The target is a DNA-binding transcriptional regulator of the MerR family, from Bacillota.

Target sequence: MHDTIAQASKKTGISIHTLRYYDREGLLPFIERSANGNRLFNETDYEWITVLQCLKNTGMPLKQIRTYMDWCMQGDATLKKRLALFQAQKNVIEGQLKELENYQRIVEYKINYLKGRINGTEVKSLSRF

The starting design is an 85-residue helical minibinder: NDGPDVYTAEDVREQLSELEEQLTEHSDSPLVKELIKRLRAAVAAVIKSGDAALIKALYLRLDSILFAVVDPPEETDAIAAKAMQ

Structure prediction before any mutation:
């Protein structure tokens, strides 16, 4: 089964414009074309888009994602490189999680502070921010 | 995460090709044929103008029509009639 780019856009939440951009940048190498030259999407394309979005949304530059894709196209000779890339990305994500935990603590502090001000309860901190 | 903020002649041509394919898949009415004729003329004129704002506006209009036809496709002639206005 093949989806049009409009159908793919609905399923992925990625705009048609962005999907064409990804394809032109070599980030969607499995895309097929209709008789009229329009892009067609299948399950392989969606599986790859999921990986692409994961790497992109965790901060990997598109150039590096393109390099990873090129490694995939070269087959098993690049498996160690691909493993190393994801081991590094795991460390990046772990750092992002730690940073978000710190932000969560600040937000929780401000919530408790504001609840105290609303209820007229004495608060131990006088931070205005 | 988003693609580029620039819309090109190629973007508009590809969007028109996608929309034509969708329109003709679900209808061969004279209304759809006339809409396609008008859209081809508009695209050609806007590309010739080289006006980036017109290119973006036309792209977004084509996008709107395309999504209206895709969901729901059974109302293609009605959607085409509205787009002709």
């Amino acid at each position: 089964m093949h989806d049009t780019i409009a159908q793919a856009s609905k399923k992925t939440g990625i705009s048609i414009h962005t999907l064409r951009y990804y394809d032109r940048e070599g980030l969607l190498p499995f895309i097929e074309r209709s008789a009229n030259g329009n892009r067609l999407f299948n399950e392989t394309d969606y599986e790859w888009i999921t990986v692409l979005q994961c790497l992109k949304n965790t901060g990997m530059p598109l150039k590096q994602i393109r390099t990873y894709m090129d490694w995939c196209m070269q087959g098993d000779a690049t498996l160690k490189k691909r493993l190393a890339l994801f081991q590094a990305q795991k460390n990046v994500i772990e750092g992002q999680l730690k940073e978000l935990e710190n932000y969560q603590r600040i937000v929780e502090y401000k919530i408790n502070y504001l609840k105290g001000r609303i209820n007229g309860t004495e608060v131990k901190s006088l931070s205005r921010f | 995460n988003d693609g580029p903020d620039v819309y090109t002649a190629e973007d508009v041509r590809e969007q028109l090709s996608e929309l034509e394919e969708q329109l003709t898949e679900h209808s061969d009415s004279p209304l759809v044929k006339e809409l396609i004729k008008r859209l081809r003329a508009a695209v050609a004129a806007v590309i010739k103008s080289g006006d980036a704002a017109l290119i973006k506006a036309l792209y977004l209009r084509l996008d709107s029509i395309l999504f209206a036809v895709v969901d729901p496709p059974e109302e293609t002639d009605a959607i085409a009639a509205k787009a002709m206005q």

The site on the target is mostly helical. It offers nonpolar surface at Ile5, Ala6 and Ile16, a patch formed by His17, Thr18 and Tyr21, polar side chains at Ser34, Asn36 and Asn38, and positive charges at Lys10, Arg20, Arg24, Arg39 and Lys56.

All structures and binding effects here come from computer modelling of the interface, not from measurement. Each candidate is made from the working design, the best so far, and compared with it.

## Candidate 1

What does N1D+A80V do?

It is predicted to be very damaging. The binder's N-terminal Asn1 hydrogen-bonds to target Asn57, while Ala80 in helix 4 has no steady contact. The candidate cannot be placed reliably on the target, and neither mutation can be singled out.

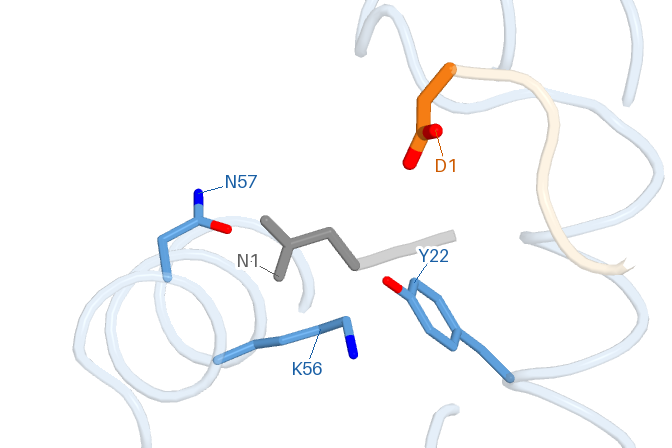
N1D is overlaid on the earlier pose near target Tyr22, Lys56 and Asn57, with the old side chain gray, the new one orange and target residues blue. Only one of the repeated predictions is pictured each time, with dashes for its possible hydrogen bonds; the text goes by what most predictions agree on, which may be fewer bonds.

## Candidate 2

How does Q22H in helix 1 fare?

The predicted effect is strongly negative. Binder Gln22 only grazes target Thr4, yet histidine here leaves no dependable binding arrangement. So faint a contact does not explain the loss.

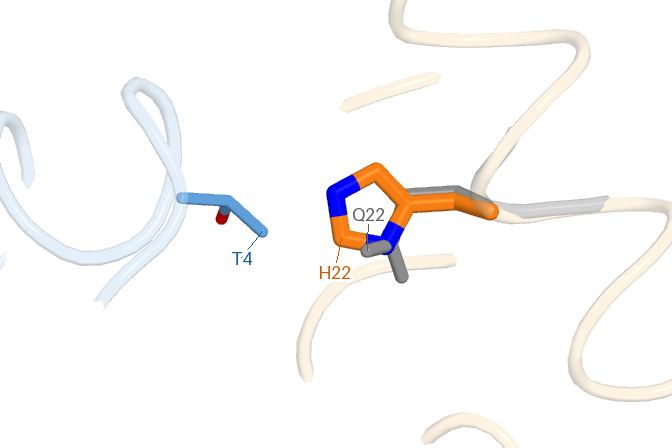
Q22H is overlaid on the earlier pose beside target Thr4.

## Candidate 3

What follows from E10D in helix 1?

This candidate is predicted to bind far worse. Binder Glu10 lies against target Arg24 and forms a salt bridge with it, whereas the mutant's placement is uncertain. Aspartate keeps the charge but is one carbon shorter, so reach may matter.

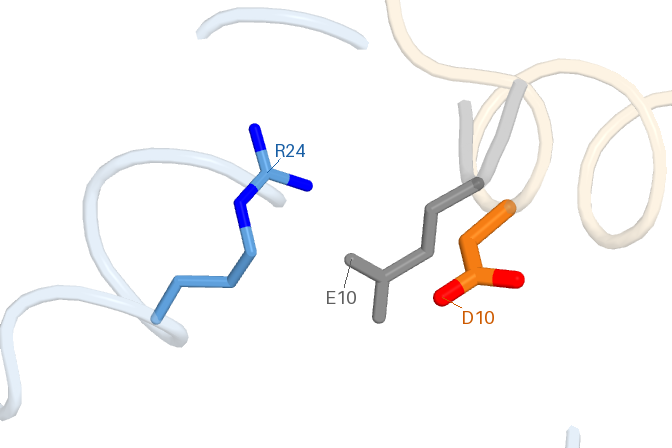
E10D is shown with target Arg24.

## Candidate 4

What is the effect of S17T in helix 1?

It is predicted to be highly damaging. Binder Ser17 hydrogen-bonds to target Asn38 through both backbone and side chain. Threonine retains a hydroxyl but yields no convincing complex, perhaps because its extra methyl group crowds a close polar contact.

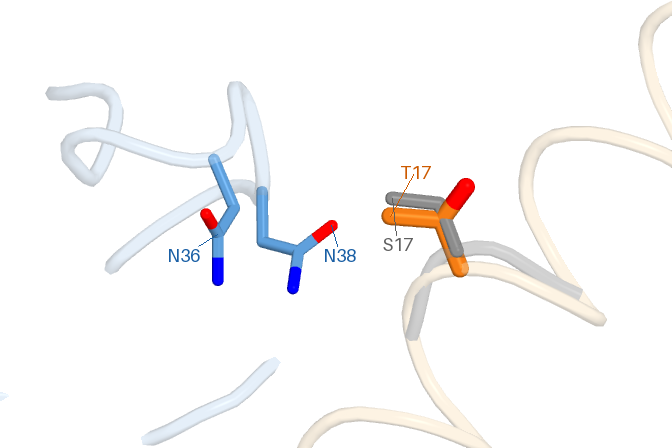
S17T appears beside target Asn36 and Asn38.

## Candidate 5

How does Y7N+E21S compare?

Much worse binding is predicted. Tyr7, in the binder's N-terminal loop, rests against target His17, and Glu21 in helix 1 hydrogen-bonds to target Asn38. With both shortened, the binder finds no clear position. The lost ring, the lost reach or both could be responsible.

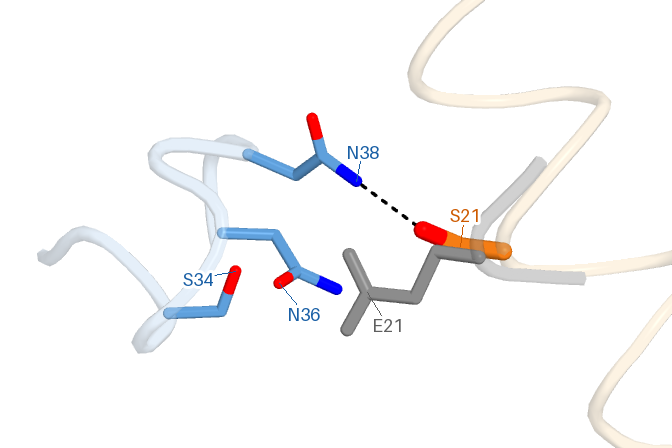
E21S is shown with target Ser34, Asn36 and Asn38.

## Candidate 6

What happens with D63F in helix 3?

The predicted effect is sharply negative. Binder Asp63 only brushes target Ile16. Phenylalanine might seem a natural partner for isoleucine, but no reliable complex emerges, and the contacts leave the reason open.

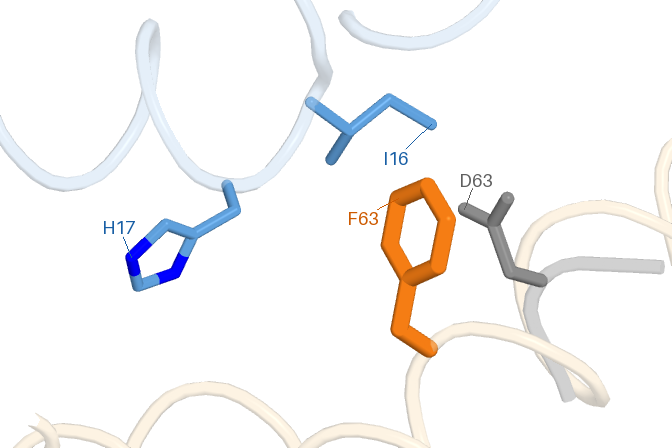
D63F appears near target Ile16 and His17.

## Candidate 7

What comes of N1Q+E14Q?

The pair is predicted to be severely damaging, and the binding geometry becomes uncertain. Binder Asn1 hydrogen-bonds to target Asn57, while Glu14 in helix 1 forms salt bridges with target Arg20, Arg24 and Arg39. Removing a negative charge among arginines is a plausible cause, though N1Q may contribute.

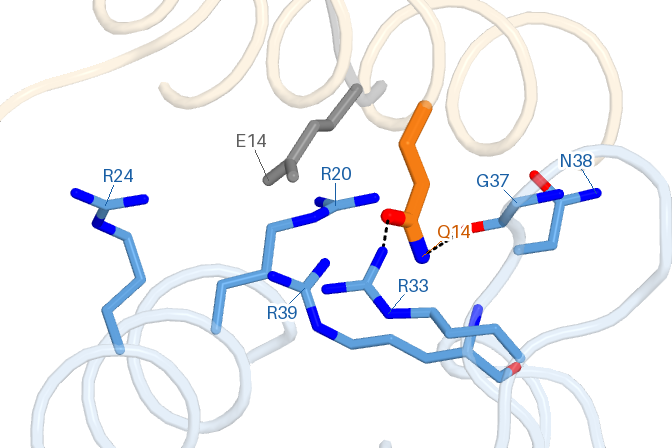
E14Q is shown with target residues including Arg20, Arg24 and Arg39.

## Candidate 8

How does N1D+V6W in the N-terminal loop fare?

It is predicted to bind far better and becomes the working design, replacing the starting sequence. Binder position 1 trades its hydrogen bond to target Asn57 for bonds to Ser15 and Thr18, whose hydroxyls suit a carboxylate. Trp6 keeps the backbone hydrogen bond that Val6 makes to target His17, so the contacts reveal no role for its ring. Neither mutation earns the credit alone, especially as N1D also appears in the much poorer candidate 1.

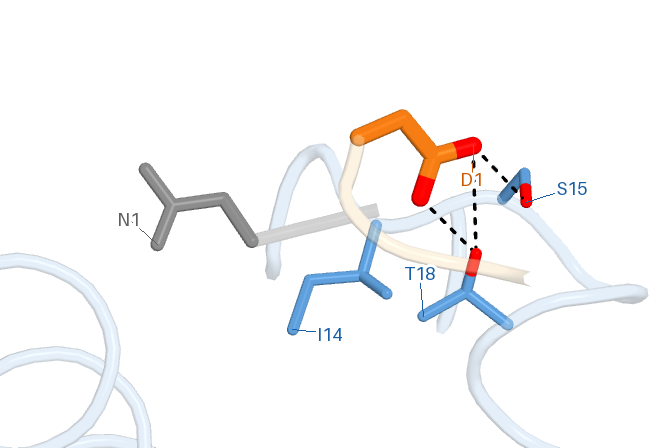
N1D is shown near target Ile14, Ser15 and Thr18, with the old binder overlaid on the new pose.

## Candidate 9

What does S17E do in helix 1?

Its predicted effect is strongly negative. Binder Ser17 still hydrogen-bonds to target Asn38 in the working design, but glutamate leaves the complex poorly defined. Together with S17T, this suggests that serine's small size matters.

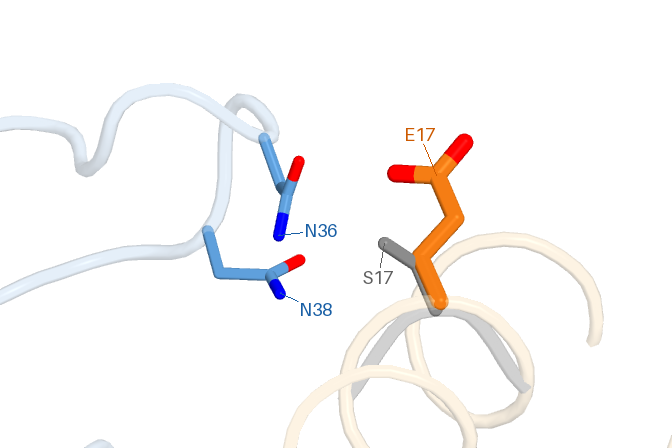
S17E is overlaid on the earlier pose beside target Asn36 and Asn38.

## Candidate 10

Where does D2F+E18T lead?

This candidate is predicted to bind much worse. Asp2 in the binder's loop lies against target Lys56, and Glu18 in helix 1 against target Ile5 and Asn38. The mutant has no trustworthy placement. Losing acidic groups near a basic site may hurt, but the mutations' effects cannot be separated.

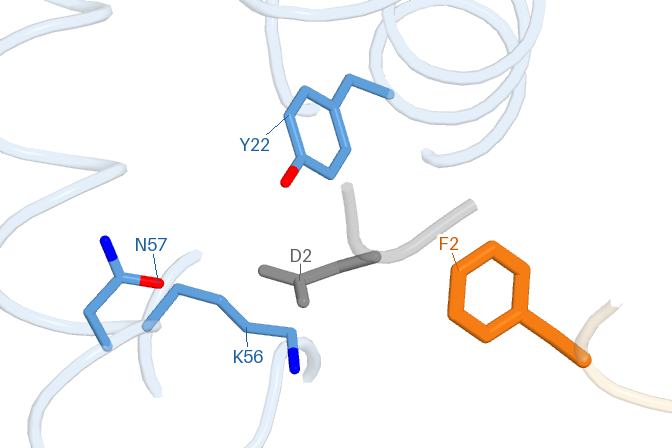
D2F is overlaid on the earlier pose near target Tyr22, Lys56 and Asn57.

## Candidate 11

How does D11S in helix 1 compare?

It is predicted to be very damaging. Binder Asp11 forms a salt bridge with target Arg24, which neutral serine cannot reproduce. That missing attraction may be why the candidate settles into no clear binding mode.

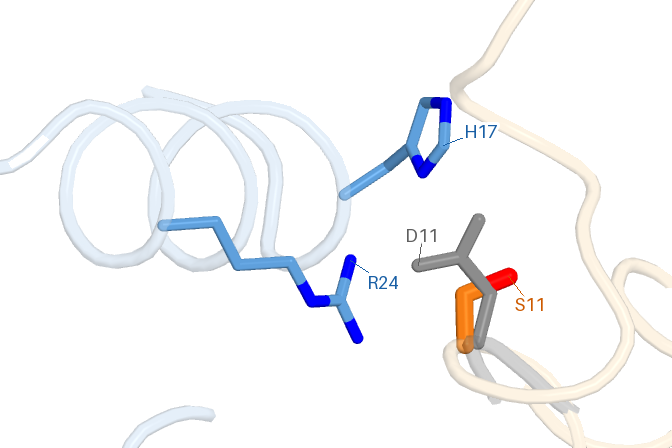
D11S is overlaid on the earlier pose with target His17 and Arg24.

## Candidate 12

What follows from D1N+E18P?

Far worse binding is predicted, with no dependable complex. Binder Asp1 hydrogen-bonds to target Ser15 and Thr18, and Glu18 sits against target Ile5 and Asn38. Asparagine removes the charge at position 1, while proline may distort helix 1. Either could account for the result.

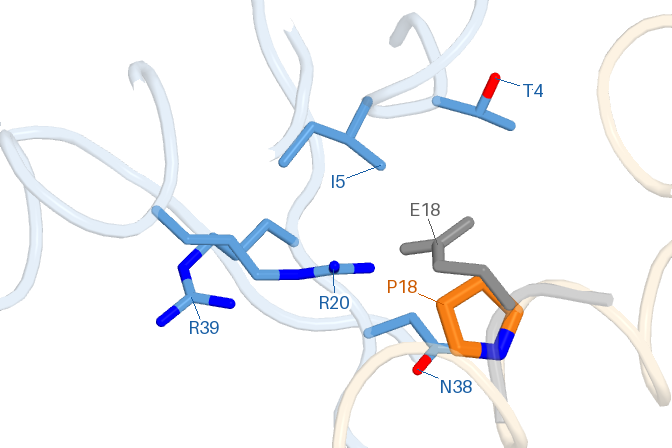
E18P is overlaid on the earlier pose near target Thr4, Ile5, Arg20, Asn38 and Arg39.

## Candidate 13

What is the effect of G3A+S17W?

The predicted effect is negative. In the binder's loop, Gly3 makes a backbone hydrogen bond to target Thr18, whereas Ala3 nestles against His17, Thr18 and Tyr21. In helix 1, Trp17 replaces serine's hydrogen bonds to target Asn38 with packing against Asn36, Gly37 and Asn38.

Elsewhere, binder Asp2 and Leu66 gain contact with target Leu62 and Ile16, respectively, while binder Gln15 and Glu18 stop packing against target Arg20 and Asn38. The lost serine bonds may outweigh the gains, although neither mutation is isolated.

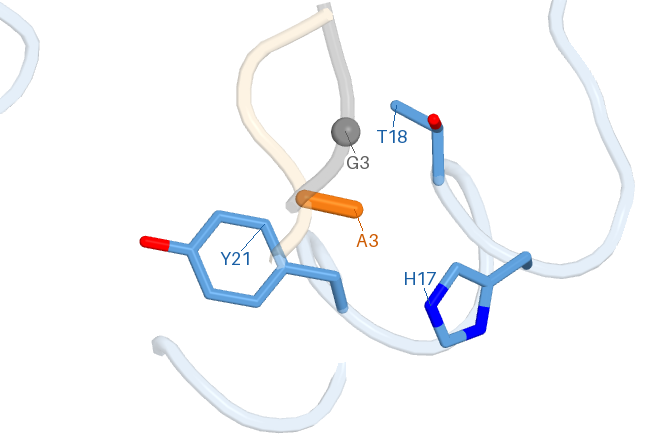
G3A appears with target His17, Thr18 and Tyr21.

## Candidate 14

What happens with D1Y+Y59S?

The combination is predicted to be highly damaging. Binder Asp1 hydrogen-bonds to target Ser15 and Thr18. Tyr59 in helix 3 leans on target His17 and hydrogen-bonds to that residue's backbone and to Arg20. The candidate's position is unresolved, and either added bulk at the terminus or the missing ring in helix 3 could be at fault.

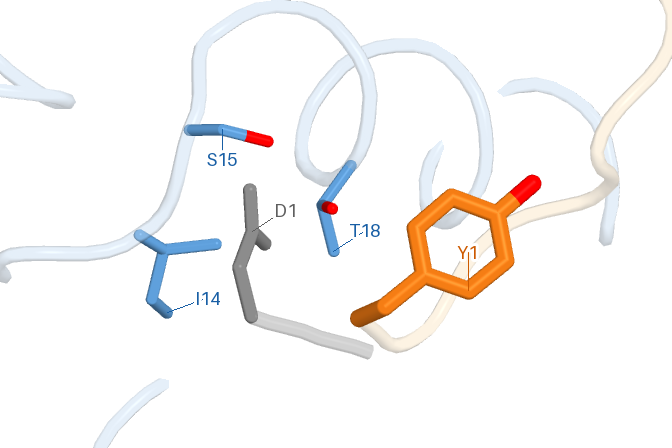
D1Y is shown near target Ile14, Ser15 and Thr18.

## Candidate 15

How does Y59E in helix 3 fare?

It is predicted to bind far worse. Binder Glu59 forms a salt bridge with target Arg20 but gives up tyrosine's contacts with His17. Binder Val70 gains contact with target Ala6, while hydrogen bonds from Asp1 to target Thr18 and from the Glu14 backbone to target Arg20 disappear. A matching charge seems a poor substitute for tyrosine's ring and hydroxyl.

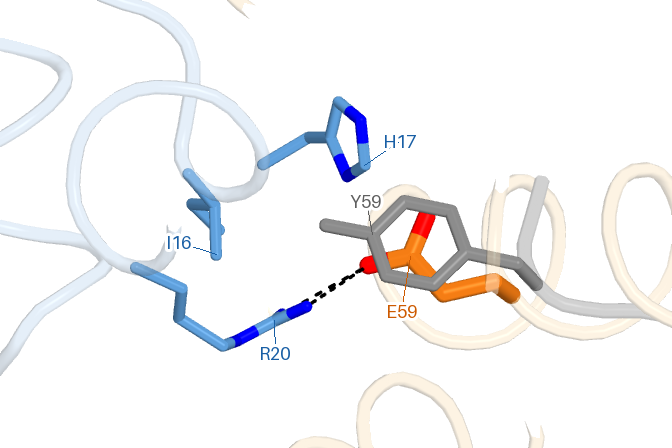
Y59E appears with target Ile16, His17 and Arg20.

## Candidate 16

What does G3P do in the N-terminal loop?

It is predicted to be advantageous and joins the working design. Binder Pro3 exchanges glycine's backbone hydrogen bond to target Thr18 for packing against His17, Thr18 and Tyr21. Binder Asp1 also lets go of Thr18, now touching target Leu62 and hydrogen-bonding to its backbone, while Asp2 and Pro4 lose some packing.

Proline probably helps by covering this patch and stiffening the loop. Alanine reaches the same patch in candidate 13, which hints that S17W is the liability there.

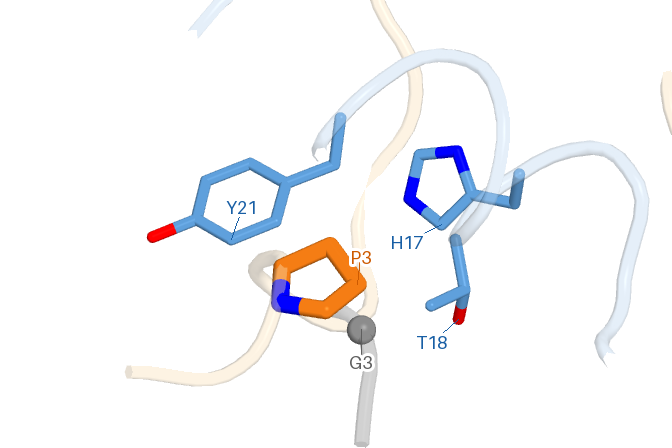
G3P is shown with target His17, Thr18 and Tyr21.

## Candidate 17

What comes of E21S alone in helix 1?

It is predicted to be tolerated, with essentially no change, so the working design keeps Glu21. That glutamate hydrogen-bonds to target Ser34, Asn36 and Asn38. Serine retains bonds to the asparagines, which appears sufficient, although binder Ser17 loses its backbone bond to Asn38. This casts suspicion on Y7N in candidate 5, though the surrounding sequence differs.

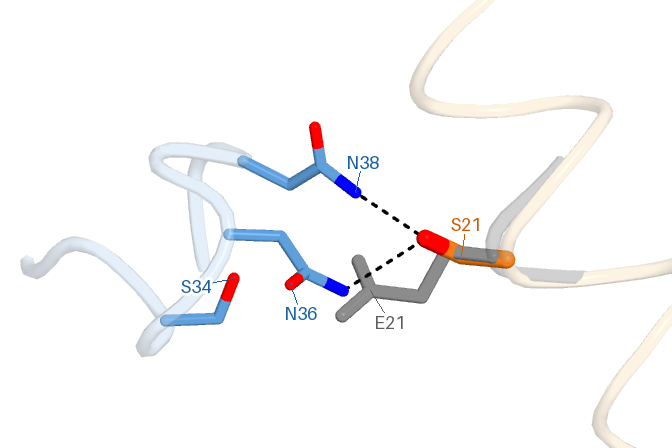
E21S appears beside target Ser34, Asn36 and Asn38.

## Candidate 18

How does E14D+E18R in helix 1 compare?

The predicted effect is strongly negative, and the binder sits differently on the target. Binder Glu14 bridges target Arg20, Arg24 and Arg39, but Asp14 holds no steady contact. Position 18 leaves target Ile5 and Asn38 for Glu25 and Leu62, with arginine forming a salt bridge to Glu25 but approaching the like charge of target Arg66. Shorter reach and reversed charge may both disfavor the earlier arrangement.

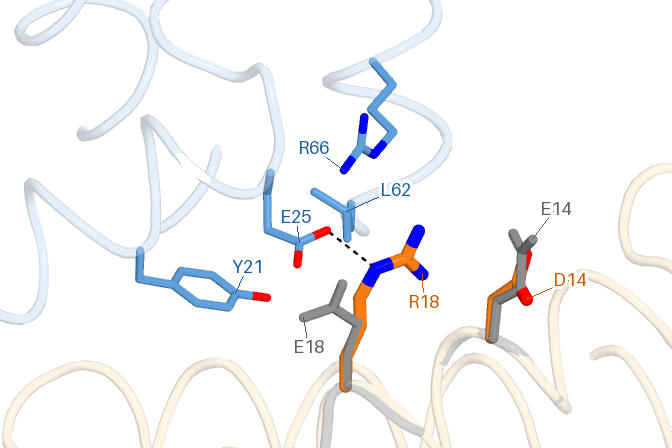
E14D+E18R is shown with target Tyr21, Glu25, Leu62 and Arg66, with the old binder overlaid on the new pose.

## What the target wants

The best design overall is candidate 16, which carries N1D+G3P+V6W. It is predicted to bind far better than the start, and its interface is modelled with confidence.

Final sequence: DDPPDWYTAEDVREQLSELEEQLTEHSDSPLVKELIKRLRAAVAAVIKSGDAALIKALYLRLDSILFAVVDPPEETDAIAAKAMQ

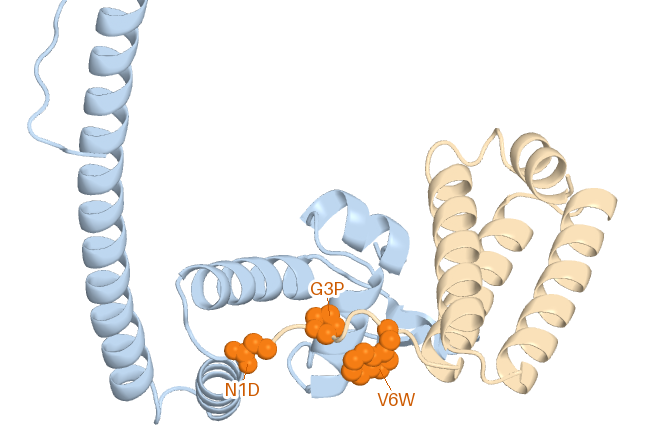
The final complex shows the target in pale blue and the binder in pale orange, with side chains that differ from the start as orange spheres.

The predictions favor an acidic face on binder helix 1, with Asp11 meeting target Arg24 and Glu14 reaching Arg20, Arg24 and Arg39. Glutamate is preferred to aspartate at position 10 in the starting design, although it has no steady contact in the final one. Further along, they favor small, polar Ser17 beside target Asn38, and Glu18 against target Ile5 and Asn38. Position 21 accepts either glutamate or serine as a hydrogen-bonding partner.

In the binder's N-terminal loop, the favored features are Asp1 and Trp6 as a pair, and compact, rigid Pro3 against target His17, Thr18 and Tyr21. Aromatic residues also line the modelled interface: binder Tyr7 meets target His17, Tyr59 hydrogen-bonds to target Arg20, and Phe67, untested here, covers target Ala6, Ser9, Lys10 and Ile16. Binder Asp2 and Asp71 add salt bridges to target Lys56 and Lys10, respectively.

The predictions argue against shortening or neutralizing the binder's arginine-facing acids, enlarging Ser17 or trading Tyr59 for a charge. Even marginal contacts such as binder Gln22 and Asp63 should not be assumed free to change.